# Recognising the β-sheet face of single-stranded DNA-binding protein

A tryptophan offers its broad indole ring on the β-sheet face of single-stranded DNA-binding protein, in a site that also holds a phenylalanine, several valines and a number of charged side chains. This protein is the target of a 73-residue helical minibinder.

Target sequence: MSVNKVILLGHVGKDTDVKCFDNGSSVASFSLATTEKGYTAQNGTQIPDRTEWHNIVCWKGLSKVAEQFVKKGTQIYIEGKIRTRSYDDQNGVKRYVVEVYADKLELLGKRDSDNQQSNQPPAYNAPSSDDMPADDLLF

Starting binder sequence: GLFEEAMRLVGKAEKYEYDRYEAERAAERARRTGDERRFREIVRIFREADREKSALAFRYAMHELEEFAALAD

Co-folded model of the target and the binder:
């Protein structure tokens, strides 16, 4: 028994590439950036942010979602599996391709667009409802 | 025939960032399923991808072929 599971939360690097076929099926791909925050090491050294790029492939139904909603800069949650392959390029150089086949996409960073309190009420004494923003606007 | 056309199309795999040997093996396994109707539909997808010279379309065609070929065993 084995597990091949990838979970990513990041930002899309450029607009989604999509191909639609005569039979109505489709495929989409995009790049996704994930960033590890920098920190101060034990010796005082500042360690910078580190960004990793992922190639995301969406098949069929998920490709339609990607086409419609995934644009450069979109914050997105991805579940999928990793696939690696190699080939020789036209110059005879061996290349490796690492792709994430998406099983699930969720658009993130949604705001409460109902204008309830998108302003910052400065000294609002609401019942202690939440110091945490509610995850309430669904797509 | 259908298989000869399939082998011609997957033989272009390296132009589309895909290993030619694995693509050809997948086509051979797909033939062994005996499901000629589905094989024909997959070849049609390859034809479309090659006509458009689209790496992403070829990638989808290979995905469909590999999923189908997996049924051979």
């Amino acid at each position: 028994m084995s597990v091949n599971k990838v979970i990513l939360l990041g930002h899309v690097g450029k607009d989604t590439d999509v191909k639609c076929f005569d039979n109505g099926s489709s495929v989409a791909s995009f790049s996704l950036a994930t960033t590890e925050k920098g920190y101060t090491a034990q010796n005082g050294t500042q360690i910078p942010d580190r960004t990793e790029w992922h190639n995301i492939v969406c098949w069929k139904g998920l490709s339609k979602v990607a086409e419609q909603f995934v644009k450069k800069g979109t914050q997105i949650y991805i579940e999928g599996k990793i696939r690696t392959r190699s080939y020789d390029d036209q110059n005879g150089v061996k290349r490796y391709v690492v792709e994430v086949y998406a099983d699930k996409l969720e658009l993130l960073g949604k705001r409460d667009s109902d204008n309830q309190q998108s302003n910052q009420p400065p000294a609002y004494n609401a019942p202690s409802s939440d110091d945490m923003p509610a995850d309430d606007l669904l797509f | 025939g259908l298989f000869e056309e399939a082998m011609r199309l997957v033989g272009k795999a390296e132009k589309y960032e895909y290993d030619r040997y694995e693509a050809e093996r997948a086509a051979e396994r797909a033939r062994r399923t005996g499901d000629e109707r589905r094989f024909r539909e997959i070849v049609r997808i390859f034809r479309e991808a090659d006509r458009e010279k689209s790496a992403l379309a070829f990638r989808y065609a290979m995905h469909e072929l590999e999923e189908f070929a997996a049924l051979a065993d």

The structures and binding outcomes here are all predictions, with no experimental measurement behind them. Each design makes one change to the template, meaning the best binder so far.

## The binder's loops and fourth helix

Ser54Gln lengthens a binder loop residue that rests against target Lys19. The predicted affinity roughly equals that of the template, which is kept. Gln54 finds no lasting partner, but binder Lys53 gains a salt bridge to target Asp17 and a hydrogen bond to the backbone of target Val18. Gain and loss may cancel.

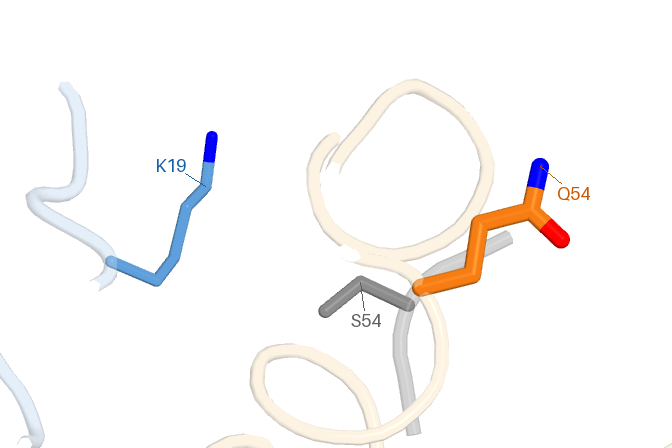
Ser54Gln beside target Lys19, with the old side chain in gray, the new one in orange and the target in blue. In every panel, a dashed line is a polar contact in that particular model; only those that persist from model to model count as bonds in the text.

Leu56Tyr replaces a leucine of the binder's fourth helix that nestles among target Asp17, Val18, Lys19 and Val27. Predicted binding moves sharply downward, and the leucine stays. The binder can no longer be placed reliably, perhaps because the ring is too large for this niche.

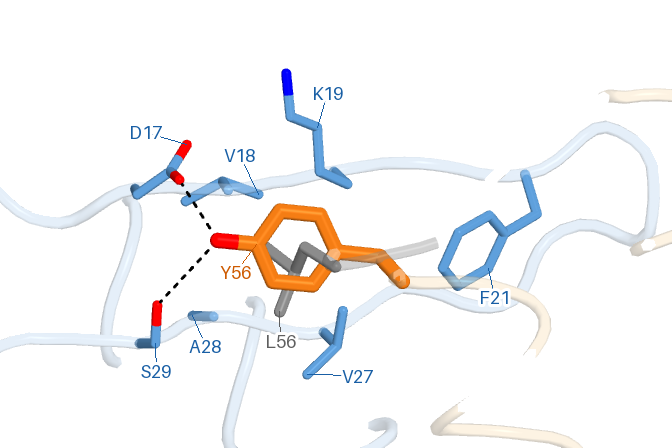
Leu56Tyr among target Asp17, Val18, Lys19 and Val27.

Glu17Arg reverses the charge of a binder loop residue that touches target Tyr87 and hydrogen-bonds through its backbone to target Arg85. Modelled affinity holds steady, and the template stands. Arginine keeps both contacts, plausibly because neither requires a particular charge.

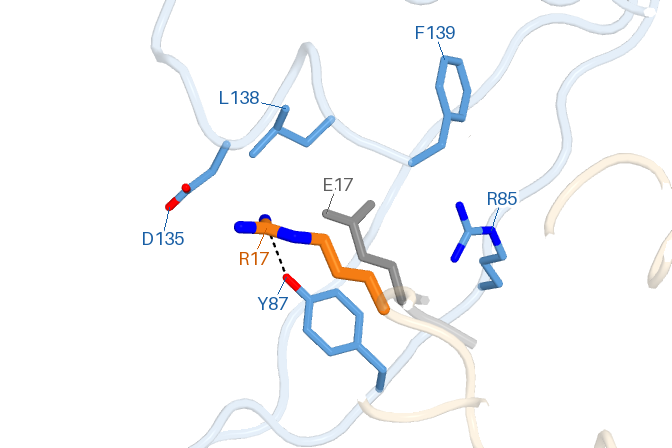
Glu17Arg with target Arg85 and Tyr87.

Glu64Asp shortens the fourth-helix residue that forms a salt bridge with target Lys60. Predicted binding goes down, so the change is dropped. Aspartate makes no persistent contact with the target: the charge is the same, but with one methylene fewer it probably cannot reach.

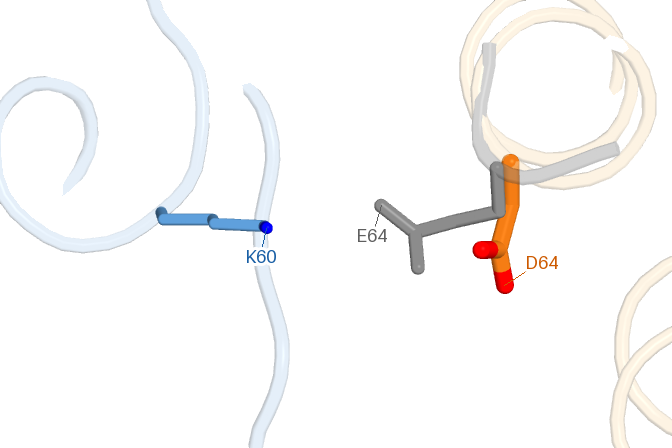
Glu64Asp near target Lys60.

## Around the target's Phe21

Ile45Phe alters a residue of the binder's third helix that leans on target Phe21. The predicted affinity exceeds that of the template, and this design takes its place. Phe45 keeps that contact and extends to target Asn23 and Ser25. The larger, flat side chain probably covers more of this turn while giving the target's ring an aromatic partner.

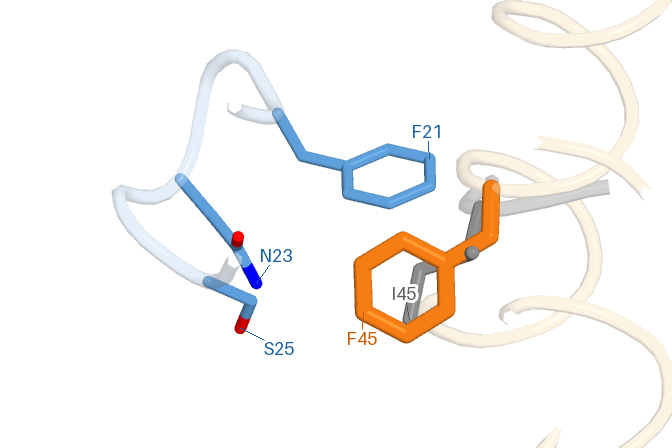
Ile45Phe with target Phe21, Asn23 and Ser25.

Tyr60Lys removes a fourth-helix ring that lies against target Phe21, Ser25, Val27, Trp59 and Lys60 and hydrogen-bonds to the serine. Computed binding shifts downward, and the tyrosine is retained. The new lysine touches only target Phe21, Val27 and Trp59. Binder Phe45 also leaves target Ser25, and binder Glu64 loses its salt bridge. A positive charge seems ill suited to a greasy patch bordered by a target lysine.

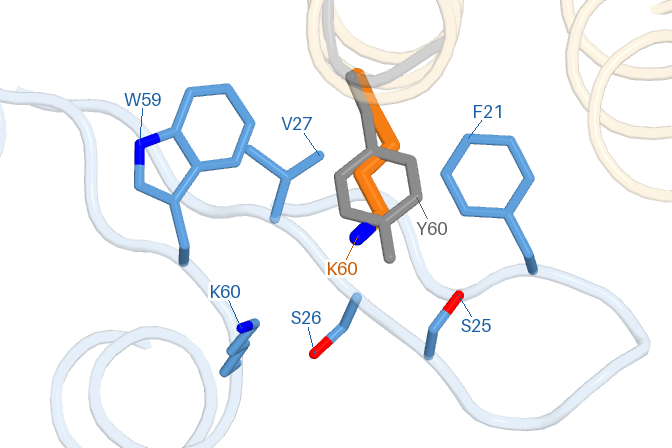
Tyr60Lys among target Phe21, Ser25, Val27, Trp59 and Lys60.

## From the target's Arg85 across the sheet

Tyr18Phe takes the hydroxyl from a binder loop residue lying against target Arg85. Expected affinity holds about level, leaving the template as it is. Phenylalanine keeps the contact, which suggests that the hydroxyl adds little in this setting.

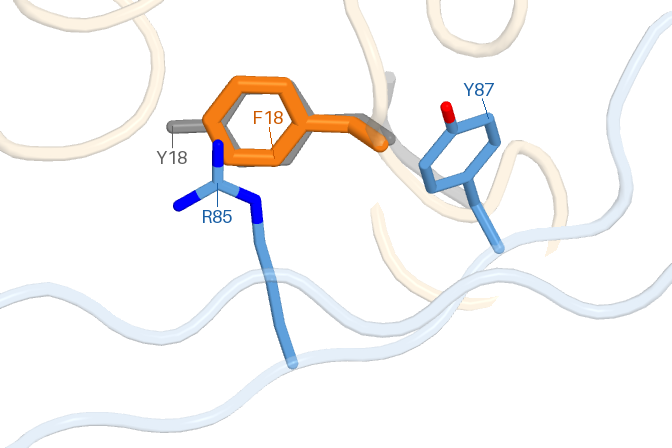
Tyr18Phe beside target Arg85 and Tyr87.

Tyr18Gln exchanges the same ring, the partner of target Arg85, for an amide. Predicted binding stays put, and so does the template. Gln18 only grazes target Arg85 and Tyr87, and binder Arg59 loses its close packing with target Glu99. New contacts from binder Glu14 to target Asp88, and from binder Glu48 to target Lys19, may compensate.

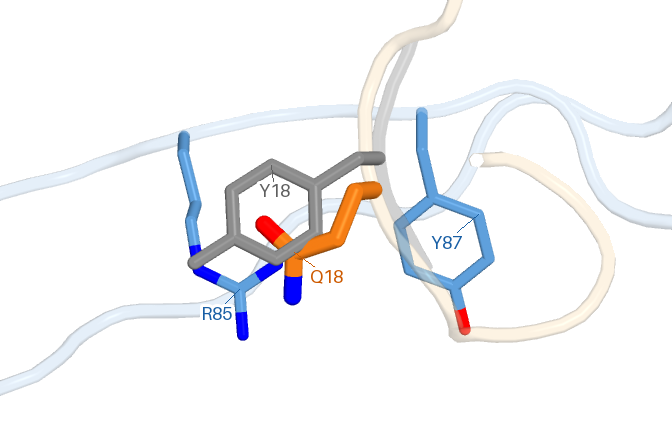
Tyr18Gln beside target Arg85 and Tyr87.

Leu56Ala trims the binder leucine seated among target Asp17, Val18, Lys19 and Val27. The predicted affinity trails far behind that of the template, and the change is discarded. Alanine reaches only target Lys19. Although binder Arg59 gains a contact with target Val57, binder Phe45 loses target Asn23 and Ser25, and binder Glu48 loses its hydrogen bond to the backbone of target Asp22. The leucine appears both to fill its niche and to position other contacts.

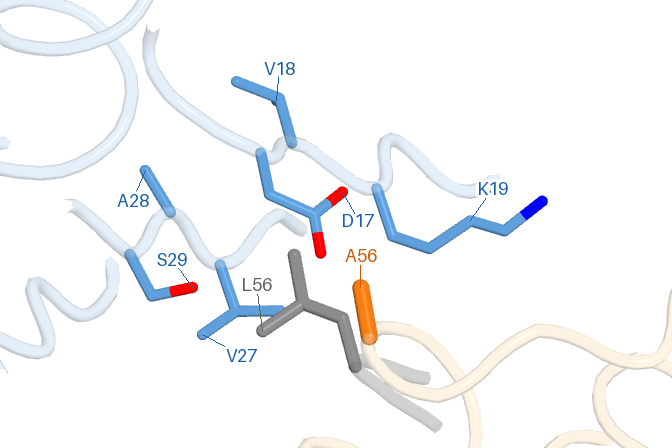
Leu56Ala among target Asp17, Val18, Lys19 and Val27.

Arg59Leu replaces a fourth-helix arginine that touches target Trp59 and forms a salt bridge with target Glu99, close to the like charge of target Arg85. Predicted binding moves upward, and this design, which also carries Phe45, becomes the template. Leu59 lies against target Val57 and Trp59, binder Leu56 extends to target Ala28 and Ser29, and binder Ser54 meets target Lys19. Binder Phe45 gives up target Ser25, and binder Glu48 loses a salt bridge to target Lys19. Nonpolar packing and relief from repulsion probably outweigh the lost ion pairs.

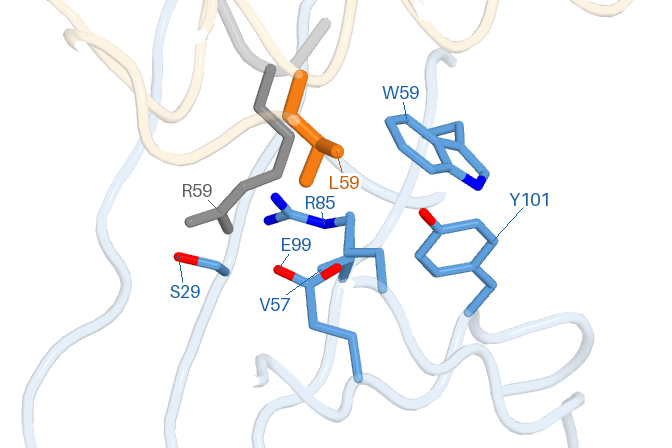
Arg59Leu with target Val57, Trp59, Arg85 and Glu99.

## The loops facing the target's Lys19 and Arg85

Ser54Asp puts a negative charge on the binder loop residue touching target Lys19. Modelled affinity falls steeply, and the serine is kept. No dependable bound arrangement emerges, despite the prospect of an ion pair. The loop may need serine for its local shape, though there are no contacts to confirm this.

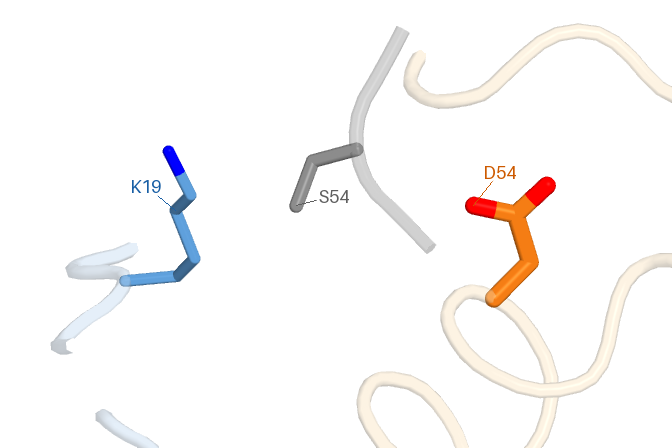
Ser54Asp near target Lys19, with the variant overlaid on the template's pose.

Tyr18Phe, now on the template containing Leu59, again removes the hydroxyl from the binder ring beside target Arg85. Predicted binding goes far down, and the change is rejected. The binder's placement becomes uncertain, so contacts cannot explain the result. Since only Arg59Leu separates the two templates, tolerance at binder position 18 apparently depends on a residue distant in sequence.

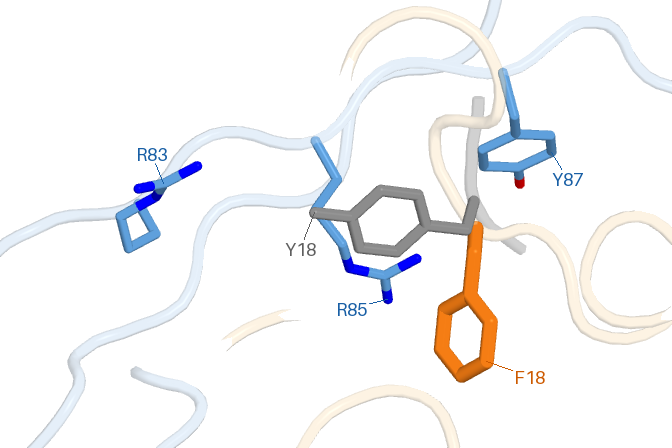
Tyr18Phe with target Arg83, Arg85 and Tyr87.

Tyr18Glu substitutes a carboxylate for that ring against target Arg85. The computed affinity lies far below that of the template, which remains. The complex has no well-defined geometry, suggesting that a complementary charge cannot replace what tyrosine provides here.

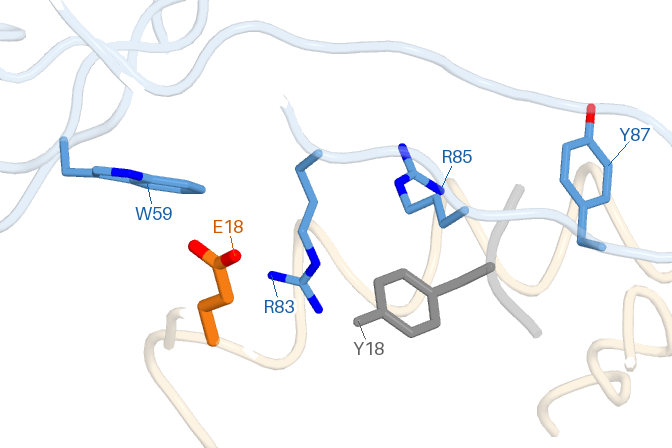
Tyr18Glu overlaid on the template's pose, with target Trp59, Arg83, Arg85 and Tyr87.

Ser54Ala strips the hydroxyl from the binder serine next to target Lys19. Predicted binding turns sharply downward, and serine again stays. The binding mode is unresolved. Because alanine fares as poorly as aspartate, charge alone is an unlikely cause; the hydroxyl may help organise the loop in this template, although the starting binder accepts glutamine.

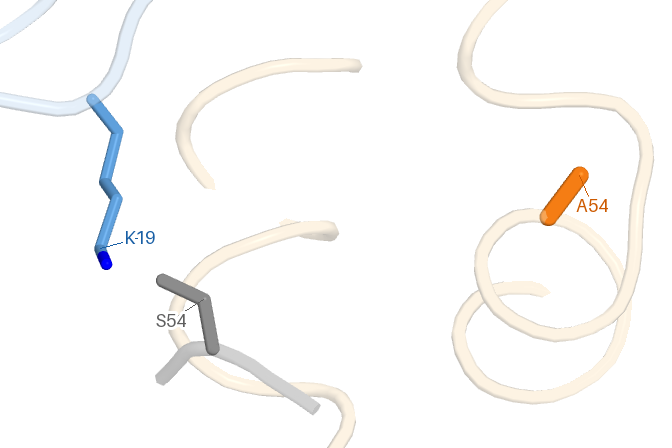
Ser54Ala overlaid on the template's pose, beside target Lys19.

## The fourth helix against the strands

Leu56Gln puts a polar side chain of similar size where the binder's leucine meets target Asp17, Val18, Lys19, Val27, Ala28 and Ser29. Expected affinity falls a long way, and the template is unchanged. Glutamine touches target Lys19 and Val27, and hydrogen-bonds to target Ser29 and the backbone of target Asp17 and Lys19. That lysine gains a salt bridge with binder Glu48 but loses binder Ser54. The new bonds probably fail to repay the cost of taking an amide out of water.

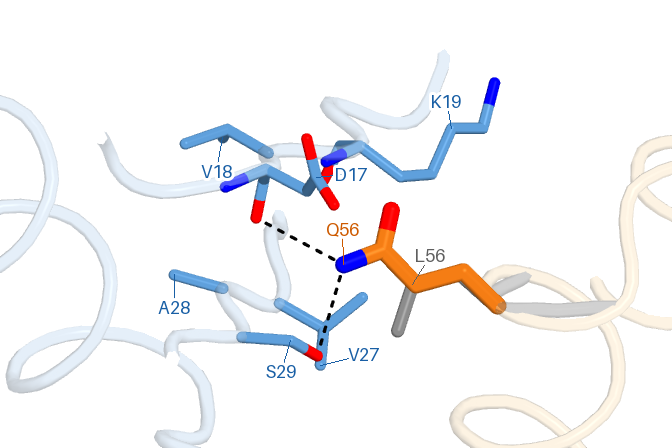
Leu56Gln among target Asp17, Lys19, Val27 and Ser29, with the old binder overlaid on the new pose.

Ala57Val enlarges a small fourth-helix residue set against target Lys19 and Phe21. Predicted binding goes down greatly, so alanine is retained. Valine keeps both partners, but binder Phe45 loses target Asn23 and binder Glu48 loses its hydrogen bond to the backbone of target Asp22. The branched side chain may wedge the third helix away from this turn.

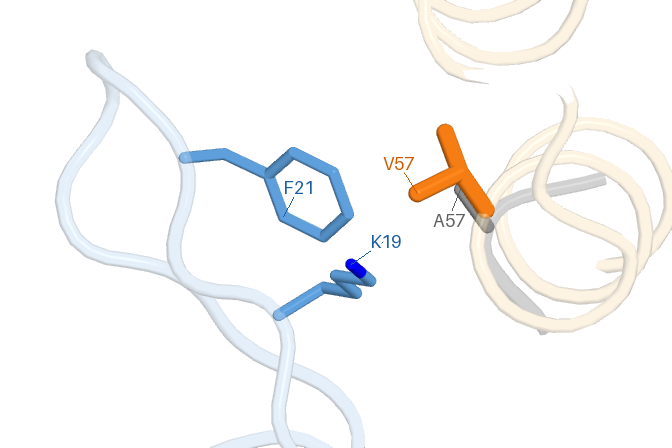
Ala57Val with target Lys19 and Phe21.

Tyr60Leu puts an aliphatic side chain in place of the binder ring that spans target Phe21, Ser25, Val27, Trp59 and Lys60. The predicted affinity about equals that of the template, which keeps its tyrosine. Leucine gives up target Lys60 and the hydrogen bond to target Ser25, but adds target Lys19, Cys20 and Ser26. Target Asp22 trades its contacts with binder Glu48 for a salt bridge to binder Arg44, with the like charge of binder Glu41 nearby. Taken with Tyr60Lys, this suggests that nonpolar bulk matters more here than the ring or its hydroxyl.

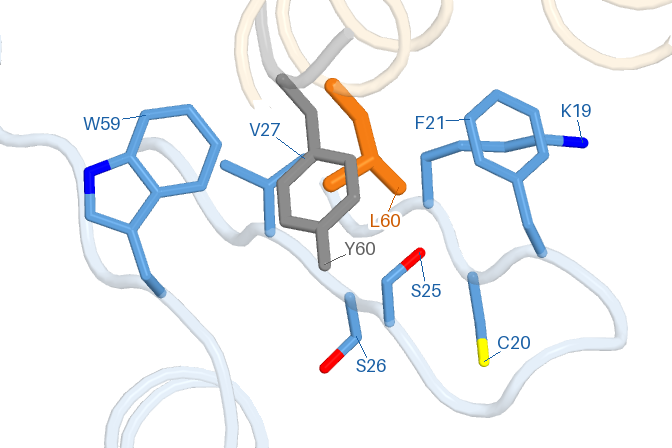
Tyr60Leu among target Lys19, Phe21, Ser25, Val27 and Trp59.

## The interface as a whole

The best design combines Ile45Phe and Arg59Leu. It is predicted to bind far better than the starting binder, and its interface is modelled with confidence.

Final binder sequence: GLFEEAMRLVGKAEKYEYDRYEAERAAERARRTGDERRFREIVRFFREADREKSALAFLYAMHELEEFAALAD

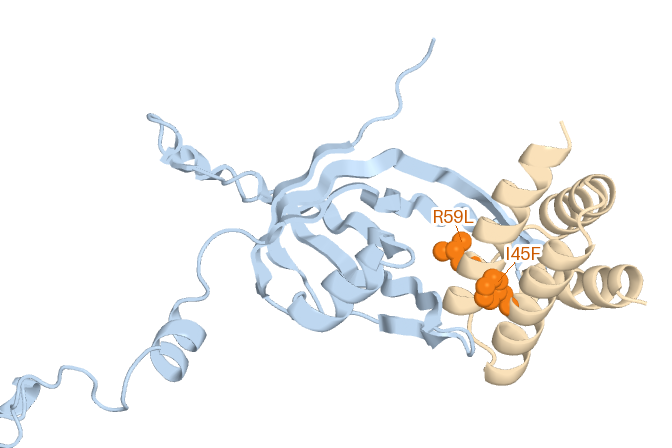
The whole final complex, with the target in pale blue, the binder in pale orange and the side chains from Ile45Phe and Arg59Leu as orange spheres.

The predictions favor a closely fitted, nonpolar face on the binder's fourth helix. Binder position 56 wants leucine against target Val18 and Val27, since the larger, smaller and polar replacements all fare much worse. Position 57 prefers alanine to valine, position 59 prefers leucine to arginine beside target Val57 and Trp59, and position 60 accepts tyrosine or leucine but disfavors lysine. On the third helix, phenylalanine at position 45 suits target Phe21.

At the rim, the predictions favor a glutamate at binder position 64, long enough to reach target Lys60, and keeping binder Ser54 and Tyr18 once Leu59 is present. They argue against adding an acid merely because a basic residue is near, trading nonpolar packing for buried hydrogen bonds, and assuming that a change tolerated on one template is safe on the next.